Antibody Fv designs against archease

The target is archease from an Elusimicrobiota bacterium: MKRFEVVEHTADVGILVYGKNLPELFENAPFGMFSILVEDLLEKVKPLEKIEIQVDGVDFESLLVNFLNELVFLFSARKMLFVDFKVLSLEKYFVKAEVFGEKIDPTRHKLNFEIKSATYHNLKIEKVDDTWRCQIIFDV

The starting Fv, numbered sequentially along each chain: VH: QVQLVESGGGLIQPGGSLRLSCAASGFKISKFGMSWVRQAPGKGLEWVSVITILSTIHYADSVKGRFTISRDNSKNTLYLQMNSLRAEDTAVYYCARGKFLQIGLAYWGQGTLVTVSS VL: QSALTQPPSASGSPGQSVTISCTGTSSNIGNYDYVSWYQQHPGKAPKLMIYEVSNRPSGVPDRFSGSKSGNTASLTVSGLQAEDEADYYCSSEIFNVGAYVFGGGTKLTVL

A model of the two together, with the target as the first chain:
């Protein structure tokens, strides 16, 4: 099962994310986000530093957006890229995760664009035939 | 204010080449997918090409191998290089852009006429 | 031949309603909500009237409405006015390509 697909529109870019369960969906969403942000993410970004993330929300959709936007903050403010994501616990409506990456190195890392935020536009986490999925559109 | 201004149209013989330009203002051309759409005289709209935010490029089958879309972000300009022109390429050529979070072509230029005739 | 099929013409009297159909396939209309409608007066660029099946951009009167059922999208113009006389095109964005397909157009005449 693929982790995500790229979704392109004329004025938007996003991902369609898959998971066998909600924790996997929450791992695959940031993987997809960084995969469109960085050329050759798995080859170019090393999991040298670990950061622990804890966020909450009022439903699973807001929880996911808050989780992704915490990572966008670490990218923009701390100049970090992430390549590996481990959800340690996921509850209604709280996530604890470990994320692994490194500081941006302009000699190795080529960015396709800058992400300003993950958006709520048409965001719905749903289960279809035992597979969880959602679409996430980014503000770039 | 978003503006799109096409230029570079004119009269050309079959087999010739032209390059169309679309000067953009009010936004950065790198942040949106950009499309070319054409309209032959008295006919309907035909999509020609797109360059997406990720710089993925697609062409209509009728122009593949002859037309090349590109953009120059430093000049904020979209281009359409048209080679091996045929009579059926005669049309008004529009550049167009969508609006964030709205699927559709919200912004259009005035168009530039390309006439391919002996 | 267009990937989206529209009637070549439609007509109505002032104050009446007219509906223009746009028929495609599951891959361009049925499975996605990417249909848009454009109005074009002679010598002018197209103007977006409806996006994502049924939404109106700012400045488009509410007498323009859109819908779809199965593989057919519809534009309804109610309370017809003389300025509504124009060509109307349906279009759909192709999923995950950012490209567009257009219908062949419908000439709307206000009698």
């Amino acid at each position: 099962m693929k982790r995500f697909e790229v979704v392109e529109h004329t004025a938007d870019v996003g991902i369609l994310v898959y998971g066998k369960n909600l924790p996997e969906l929450f791992e695959n969403a940031p993987f997809g986000m960084f995969s469109i942000l960085v050329e050759d993410l798995l080859e170019k970004v090393k999991p040298l530093e670990k950061i622990e993330i804890q966020v909450d929300g009022v439903d699973f959709e807001s929880l996911l957006v808050n989780f992704l936007n915490e990572l966008v903050f670490l990218f923009s403010a701390r100049k970090m890229l992430f390549v590996d994501f481990k959800v340690l616990s996921l509850e209604k409506y709280f996530v604890k995760a470990e994320v692994f990456g490194e500081k941006i190195d302009p000699t190795r890392h080529k960015l396709n664009f800058e992400i300003k935020s993950a958006t709520y536009h048409n965001l719905k986490i749903e289960k279809v035939d035992d597979t969880w999925r959602c679409q996430i559109i980014f503000d770039v | 204010q978003v503006q799109l201004v096409e230029s570079g149209g004119g009269l050309i013989q079959p087999g010739g080449s032209l390059r169309l330009s679309c000067a953009a203002s009010g936004f950065k051309i790198s942040k949106f997918g950009m499309s070319w759409v054409r309209q032959a005289p008295g006919k309907g709209l035909e999509w020609v090409s797109v360059i997406t935010i990720l710089s993925t490029i697609h062409y209509a089958d009728s122009v593949k191998g002859r037309f090349t879309i590109s953009r120059d972000n430093s000049k904020n300009t979209l281009y359409l290089q048209m080679n091996s022109l045929r009579a059926e390429d005669t049309a008004v050529y529009y550049c167009a852009r969508g609006k964030f979070l709205q699927i559709g072509l919200a912004y259009w230029g005035q168009g530039t006429l390309v006439t391919v005739s002996s | 031949q267009s990937a989206l099929t529209q009637p070549p013409s439609a007509s109505g009297s002032p104050g009446q309603s007219v509906t223009i159909s746009c028929t495609g396939t599951s891959s361009n209309i049925g499975n996605y909500d990417y249909v848009s409608w454009y109005q074009q007066h002679p010598g002018k660029a197209p103007k977006l009237m409806i996006y994502e099946v049924s939404n109106r951009p700012s400045g488009v009167p509410d007498r323009f409405s859109g819908s779809k059922s199965g593989n057919t999208a519809s534009l309804t113009v109610s309370g017809l006015q003389a300025e509504d006389e124009a060509d109307y095109y349906c279009s759909s964005e192709i999923f995950n390509v950012g490209a567009y397909v257009f219908g062949g157009g419908t000439k709307l005449t206000v009698l």

All structures and outcomes here are model predictions, untested by experiment.

With heavy p.Phe100Lys/p.Ile103Pro/p.Leu105Trp applied, predicted binding is enhanced. In CDR-H3, Phe100 lies against target Asp12 and Asp139, whereas Lys100 rests on target Ala11 and hydrogen-bonds to its backbone. Pro103 keeps the contact with target His9, and Trp105 reaches target Thr10, which leucine only grazes. Heavy Gly104 gains a backbone hydrogen bond to Thr10 too. A snugger fit around this target loop probably helps, though no single replacement can be credited. This design becomes the incumbent.

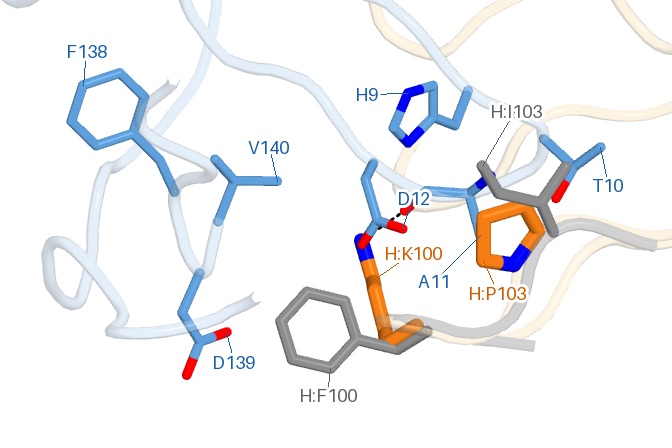
Heavy p.Phe100Lys/p.Ile103Pro near target His9, Ala11, Asp12 and Asp139, with old side chains gray, new ones orange and target residues blue. Each close-up shows one of several predicted models, with close polar atoms joined by dashes; the discussion ignores those that don't recur across predictions.

Heavy p.Gly33Leu/p.Lys100Leu with light p.Tyr100His greatly weakens predicted binding, and the model cannot place the antibody reliably. In the incumbent, Gly33 of CDR-H1 hydrogen-bonds to target Thr10, backbone to backbone, an approach that leucine may obstruct. Heavy Lys100 contacts target Ala11, while light Tyr100 has no stable partner.

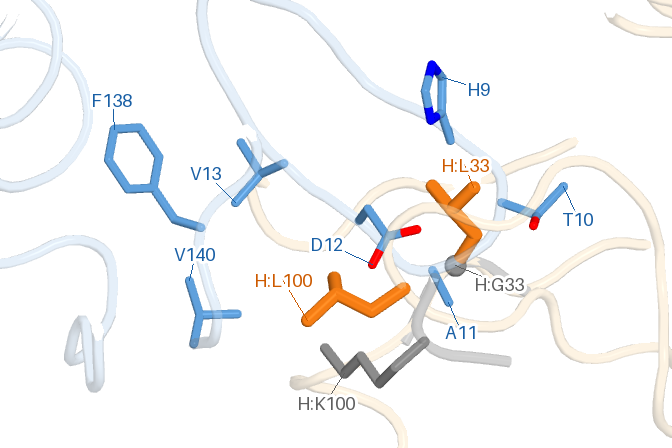
Heavy p.Gly33Leu/p.Lys100Leu laid onto the incumbent's pose, near target Thr10, Ala11 and Asp12.

For heavy p.Lys99His/p.Gly104Leu with light p.Tyr100Val, the prediction is a large loss in affinity, with no dependable pose. Lys99 only brushes target residues 10 to 12, so I suspect Gly104, where a side chain could disturb the backbone bond to target Thr10.

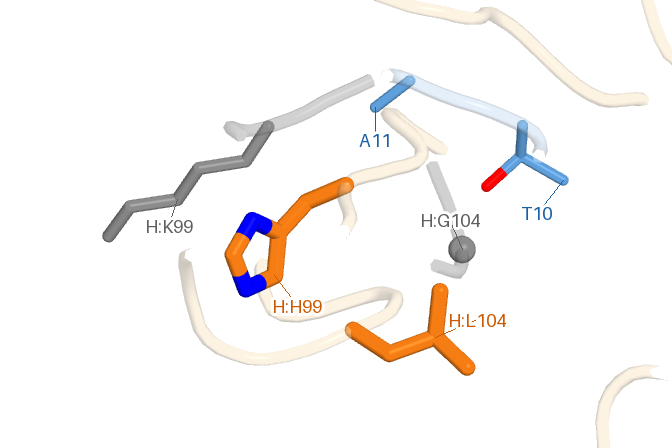
Heavy p.Lys99His/p.Gly104Leu beside target Thr10 and Ala11.

Once heavy p.Gly33Gln is introduced, the antibody is expected to bind far more loosely, and its placement is uncertain. This replacement suffices alone. As with leucine, there is probably no room for a side chain where the backbone meets target Thr10.

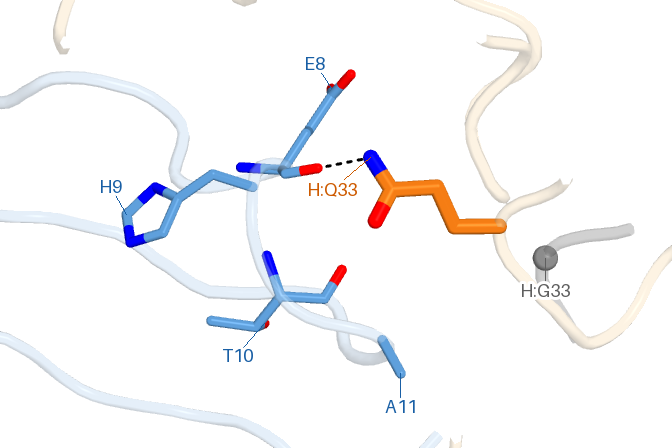
Heavy p.Gly33Gln near target His9, Thr10 and Ala11.

Heavy p.Leu54Trp is predicted to be much worse, with no convincing complex. Leu54 in CDR-H2 nestles against target Glu8, Val13 and Phe113, and an indole is probably too large for that niche.

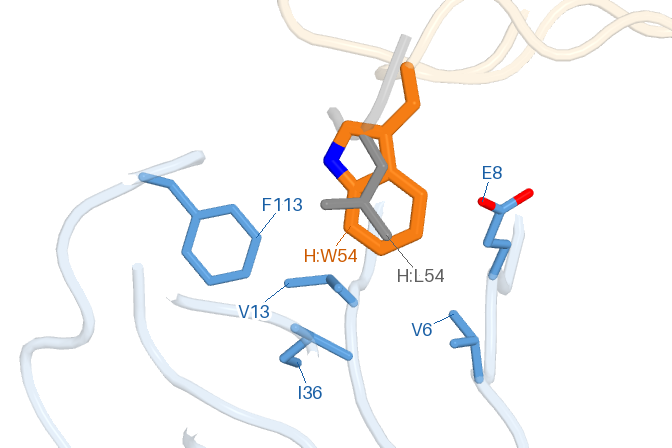
Heavy p.Leu54Trp with target Glu8, Val13 and Phe113.

On heavy p.Lys100Asn/p.Gly104Leu, the computed verdict is strongly detrimental, and the pose is unresolved. Asparagine may be too short to reach target Ala11 as lysine does, and leucine again occupies the position bonded to target Thr10.

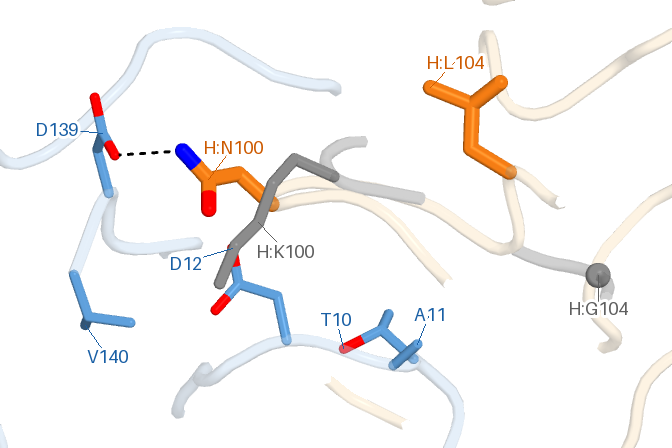
Heavy p.Lys100Asn/p.Gly104Leu near target Thr10, Ala11 and Asp12.

With heavy p.Thr52Trp and light p.Glu52Asp/p.Phe95Leu applied, predicted binding is reduced. Trp52 spreads across target Glu8, His9 and Thr10 but gives up threonine's hydrogen bond to Glu8. The shorter light Asp52 loses the bond to target Asn122. In CDR-L3, Leu95 touches target Glu5 in place of Glu8 and His9, while CDR-L1 picks up target Leu16 and Arg133. The lost hydrogen bonds may outweigh this new contact.

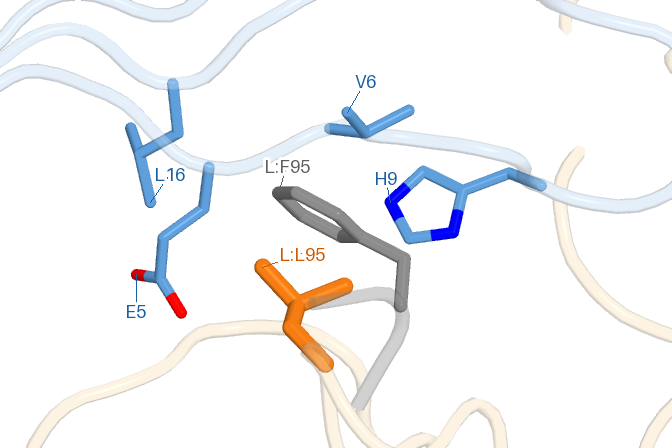
Light p.Phe95Leu near target Glu5, His9 and Leu16, with the old binder laid onto the new pose.

Heavy p.Thr56Tyr/p.Gly104Leu sharply weakens modelled binding and leaves no trustworthy pose. Thr56 hydrogen-bonds to target Glu8, and tyrosine would hold its hydroxyl much farther out. Leucine at 104 is a recurring suspect, however, so tyrosine's share is unknown.

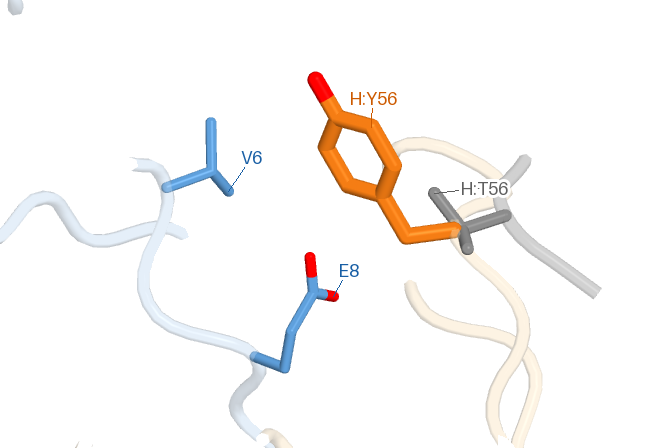
Heavy p.Thr56Tyr beside target Val6 and Glu8.

For heavy p.Leu101Ala with light p.Phe95Lys, the model gives a large loss in affinity. Ala101 keeps the backbone bond to target Asp12 but cannot reach target His121 as leucine does. Lys95 finds no lasting partner where phenylalanine covers target Glu8 and His9. Heavy Thr56 also loses its bond to Glu8, and new hydrogen bonds elsewhere apparently do not compensate.

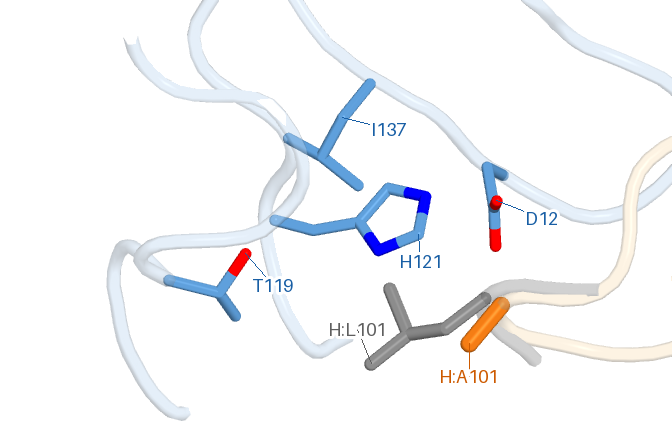
Heavy p.Leu101Ala with target Asp12, His121 and Ile137.

Once heavy p.Gly33Gln and light p.Phe95Thr are combined, the antibody is expected to bind far more loosely, with no settled orientation. Gln33 already does this alone, so we learn little about trading the ring at light 95 for threonine.

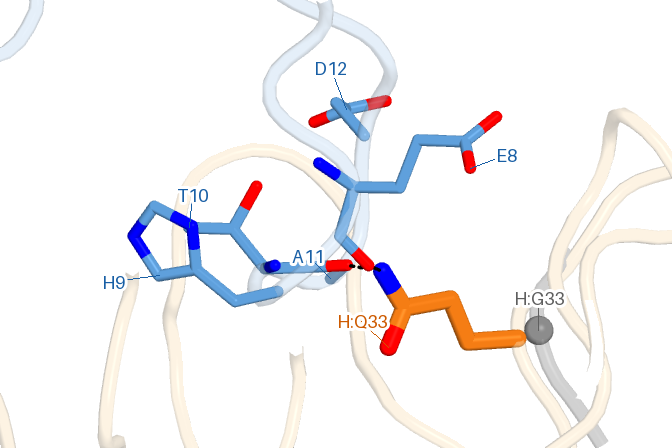
Heavy p.Gly33Gln near target Glu8, Thr10 and Asp12.

Heavy p.Thr52Ile with light p.Glu52Ala is predicted to be much worse, and docking is unreliable. Neither new side chain can hydrogen-bond, whereas the old ones engage target Glu8 and Asn122, respectively. Either loss could matter.

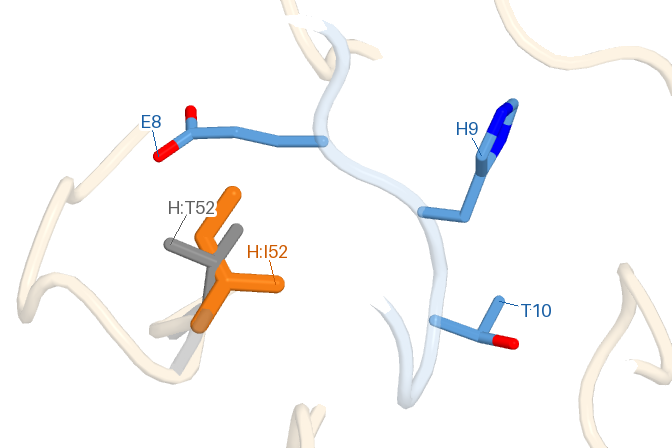
Heavy p.Thr52Ile beside target Glu8, His9 and Thr10.

On heavy p.Leu54Phe/p.Leu101Ile with light p.Phe95Val, the computed verdict is strongly detrimental, without a credible pose. Phe54, like tryptophan, may crowd target Val13 and Phe113, but the side chains facing target His121 and His9 change as well.

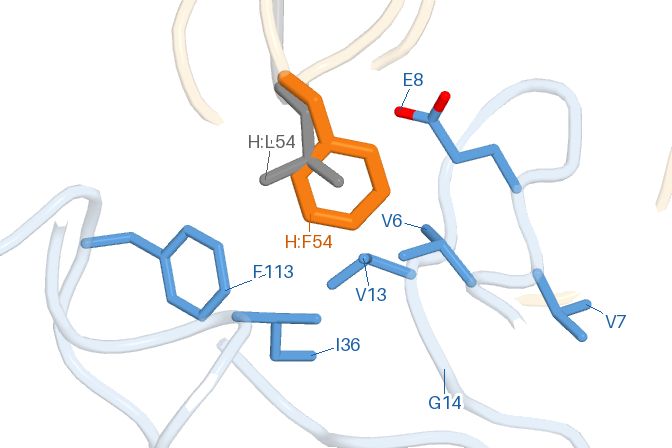
Heavy p.Leu54Phe laid onto the incumbent's pose, near target Glu8, Val13 and Phe113.

With heavy p.Lys100Phe/p.Pro103Thr/p.Trp105Leu applied, predicted binding is reduced. Positions 100 and 105 revert to their starting residues. Phe100 leaves target Ala11 for Asp12, Phe138 and Asp139, while Thr103 and Leu105 only skim target His9 and Thr10. The heavy Gly104 bond to Thr10 disappears, supporting the idea that a close CDR-H3 fit here matters.

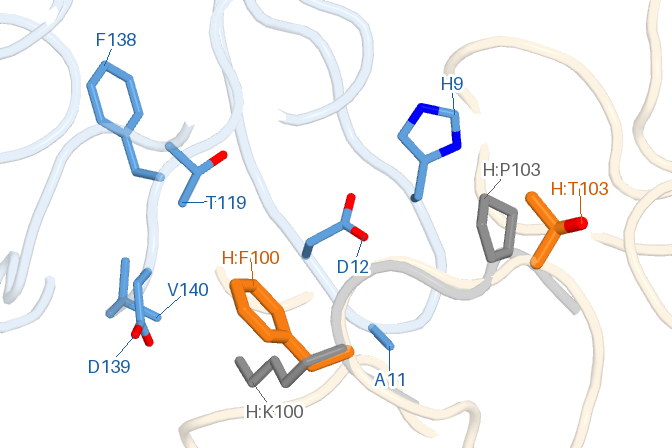
Heavy p.Lys100Phe/p.Pro103Thr near target His9, Ala11, Asp12 and Asp139.

Heavy p.Leu101Ile greatly weakens predicted binding. Isoleucine keeps both the backbone bond to target Asp12 and the contact with target His121, and light Tyr34 even gains a bond to target Gln135. The contacts do not explain the loss, though branching next to the backbone might strain the loop.

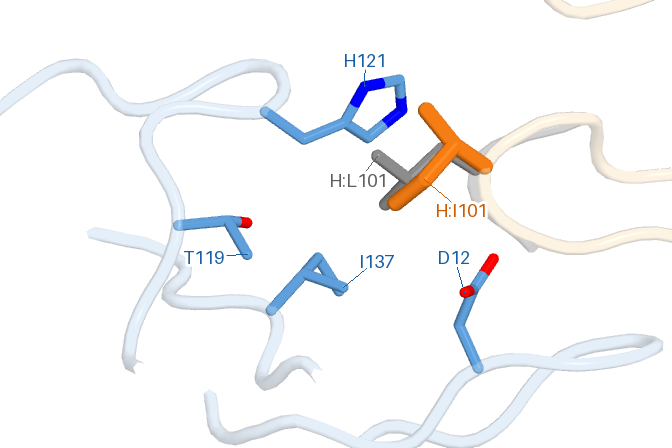
Heavy p.Leu101Ile with target Asp12, His121 and Ile137.

For heavy p.Lys99Met/p.Pro103Gln, the prediction is a large loss in affinity, with no well-defined complex. Methionine removes a positive charge near target Asp12, and glutamine replaces the rigid ring resting on target His9. Their effects cannot be separated.

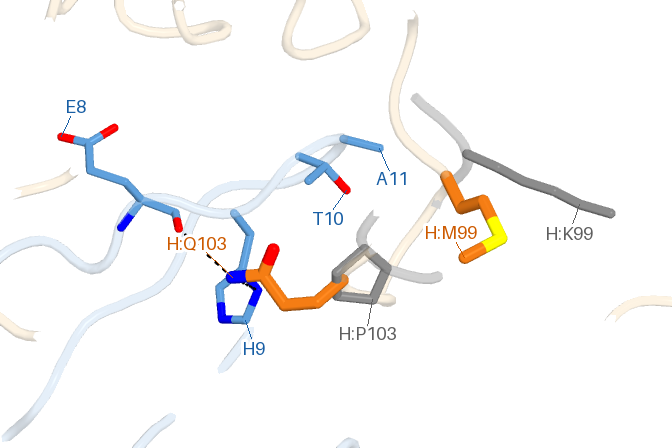
Heavy p.Lys99Met/p.Pro103Gln near target His9, Thr10 and Ala11.

Once heavy p.Leu101Arg is introduced, the antibody is expected to bind more tightly. Arginine preserves leucine's contacts with target Asp12 and His121 and adds salt bridges to Asp12 and Asp139. Its long stem, unbranched near the backbone, seems well suited to deliver a positive charge to this acidic pair. Light Tyr34 bonds to target Gln135, but it also does so with Ile101, so the salt bridges are the likelier cause. This design becomes the incumbent.

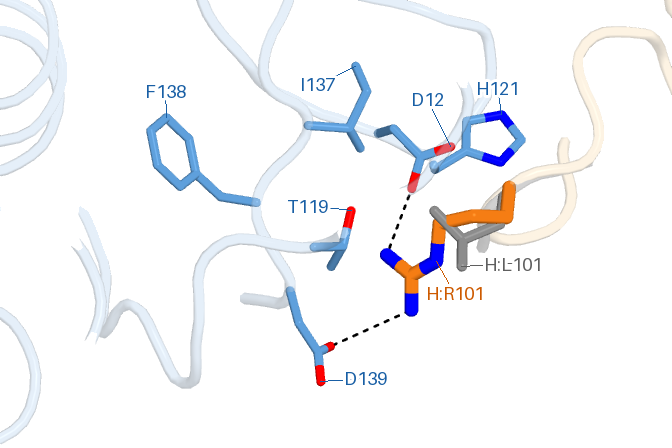
Heavy p.Leu101Arg with target Asp12, His121 and Asp139.

Light p.Glu93Tyr/p.Phe95Leu is predicted to be better. Glu93 has no persistent contact, whereas Tyr93 lies against target Glu8 and His9 and hydrogen-bonds to the Glu8 backbone. Leu95 leaves phenylalanine's site on target residues 8 to 10 for Glu5, Val7 and Leu16. CDR-L1 gains target Leu16 and Arg133, although heavy Lys100 loses its bond to Ala11. Leu95 also appears in an earlier, poorer design, so it may work here because tyrosine fills the vacated site. Both replacements are kept.

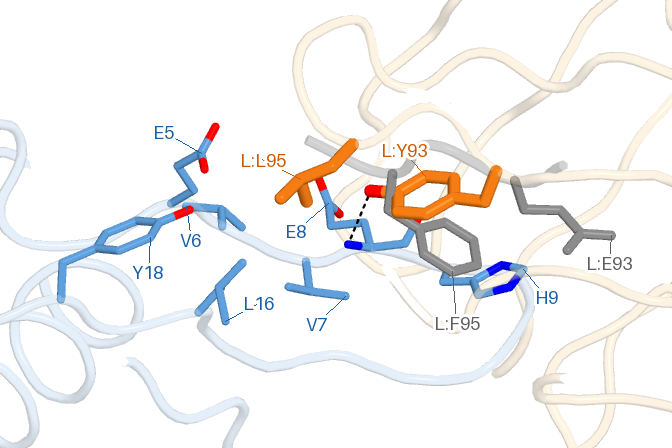
Light p.Glu93Tyr/p.Phe95Leu near target Glu5, Val7, Glu8, His9 and Leu16, with the old binder laid onto the new pose.

The best design carries heavy p.Phe100Lys/p.Leu101Arg/p.Ile103Pro/p.Leu105Trp and light p.Glu93Tyr/p.Phe95Leu. Its interface is modelled with confidence, and its predicted binding is far better than at the start.

Its sequence is: VH: QVQLVESGGGLIQPGGSLRLSCAASGFKISKFGMSWVRQAPGKGLEWVSVITILSTIHYADSVKGRFTISRDNSKNTLYLQMNSLRAEDTAVYYCARGKKRQPGWAYWGQGTLVTVSS VL: QSALTQPPSASGSPGQSVTISCTGTSSNIGNYDYVSWYQQHPGKAPKLMIYEVSNRPSGVPDRFSGSKSGNTASLTVSGLQAEDEADYYCSSYILNVGAYVFGGGTKLTVL

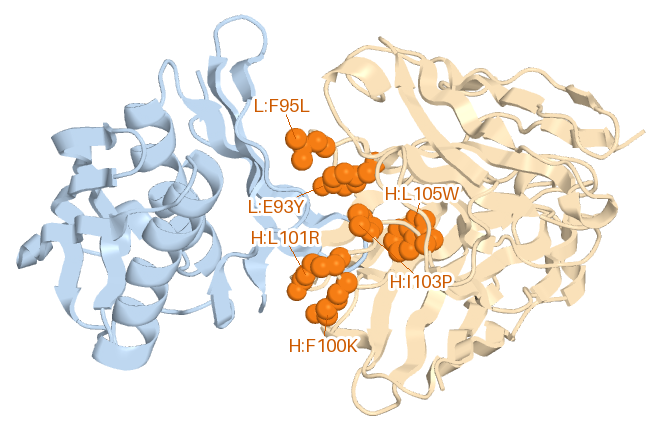
The whole final complex, with the target pale blue, the binder pale orange and side chains that differ from the start as orange spheres.

The predictions favor a binder that closely embraces target Glu8 to Asp12. Target Thr10 takes backbone hydrogen bonds from glycines at heavy 33 and 104, and Glu8 takes them from the small hydroxyl side chains at heavy 52 and 56. Heavy 54 suits a medium aliphatic residue against target Val13 and Phe113. The clearest single gain is arginine at heavy 101, facing target Asp12 and Asp139. Heavy Lys100, Pro103 and Trp105 are favored as a set around target His9 to Ala11. So is the pairing of an aromatic at light 93, on target Glu8 and His9, with leucine at light 95, on target Val7 and Leu16.

The predictions argue most directly against glutamine at heavy 33, tryptophan at heavy 54 and isoleucine at heavy 101. Leucine at heavy 104, and giving up the hydrogen bonds to target Glu8 or those from light Glu52 to the target, also look unfavorable, though that evidence comes only from combined replacements.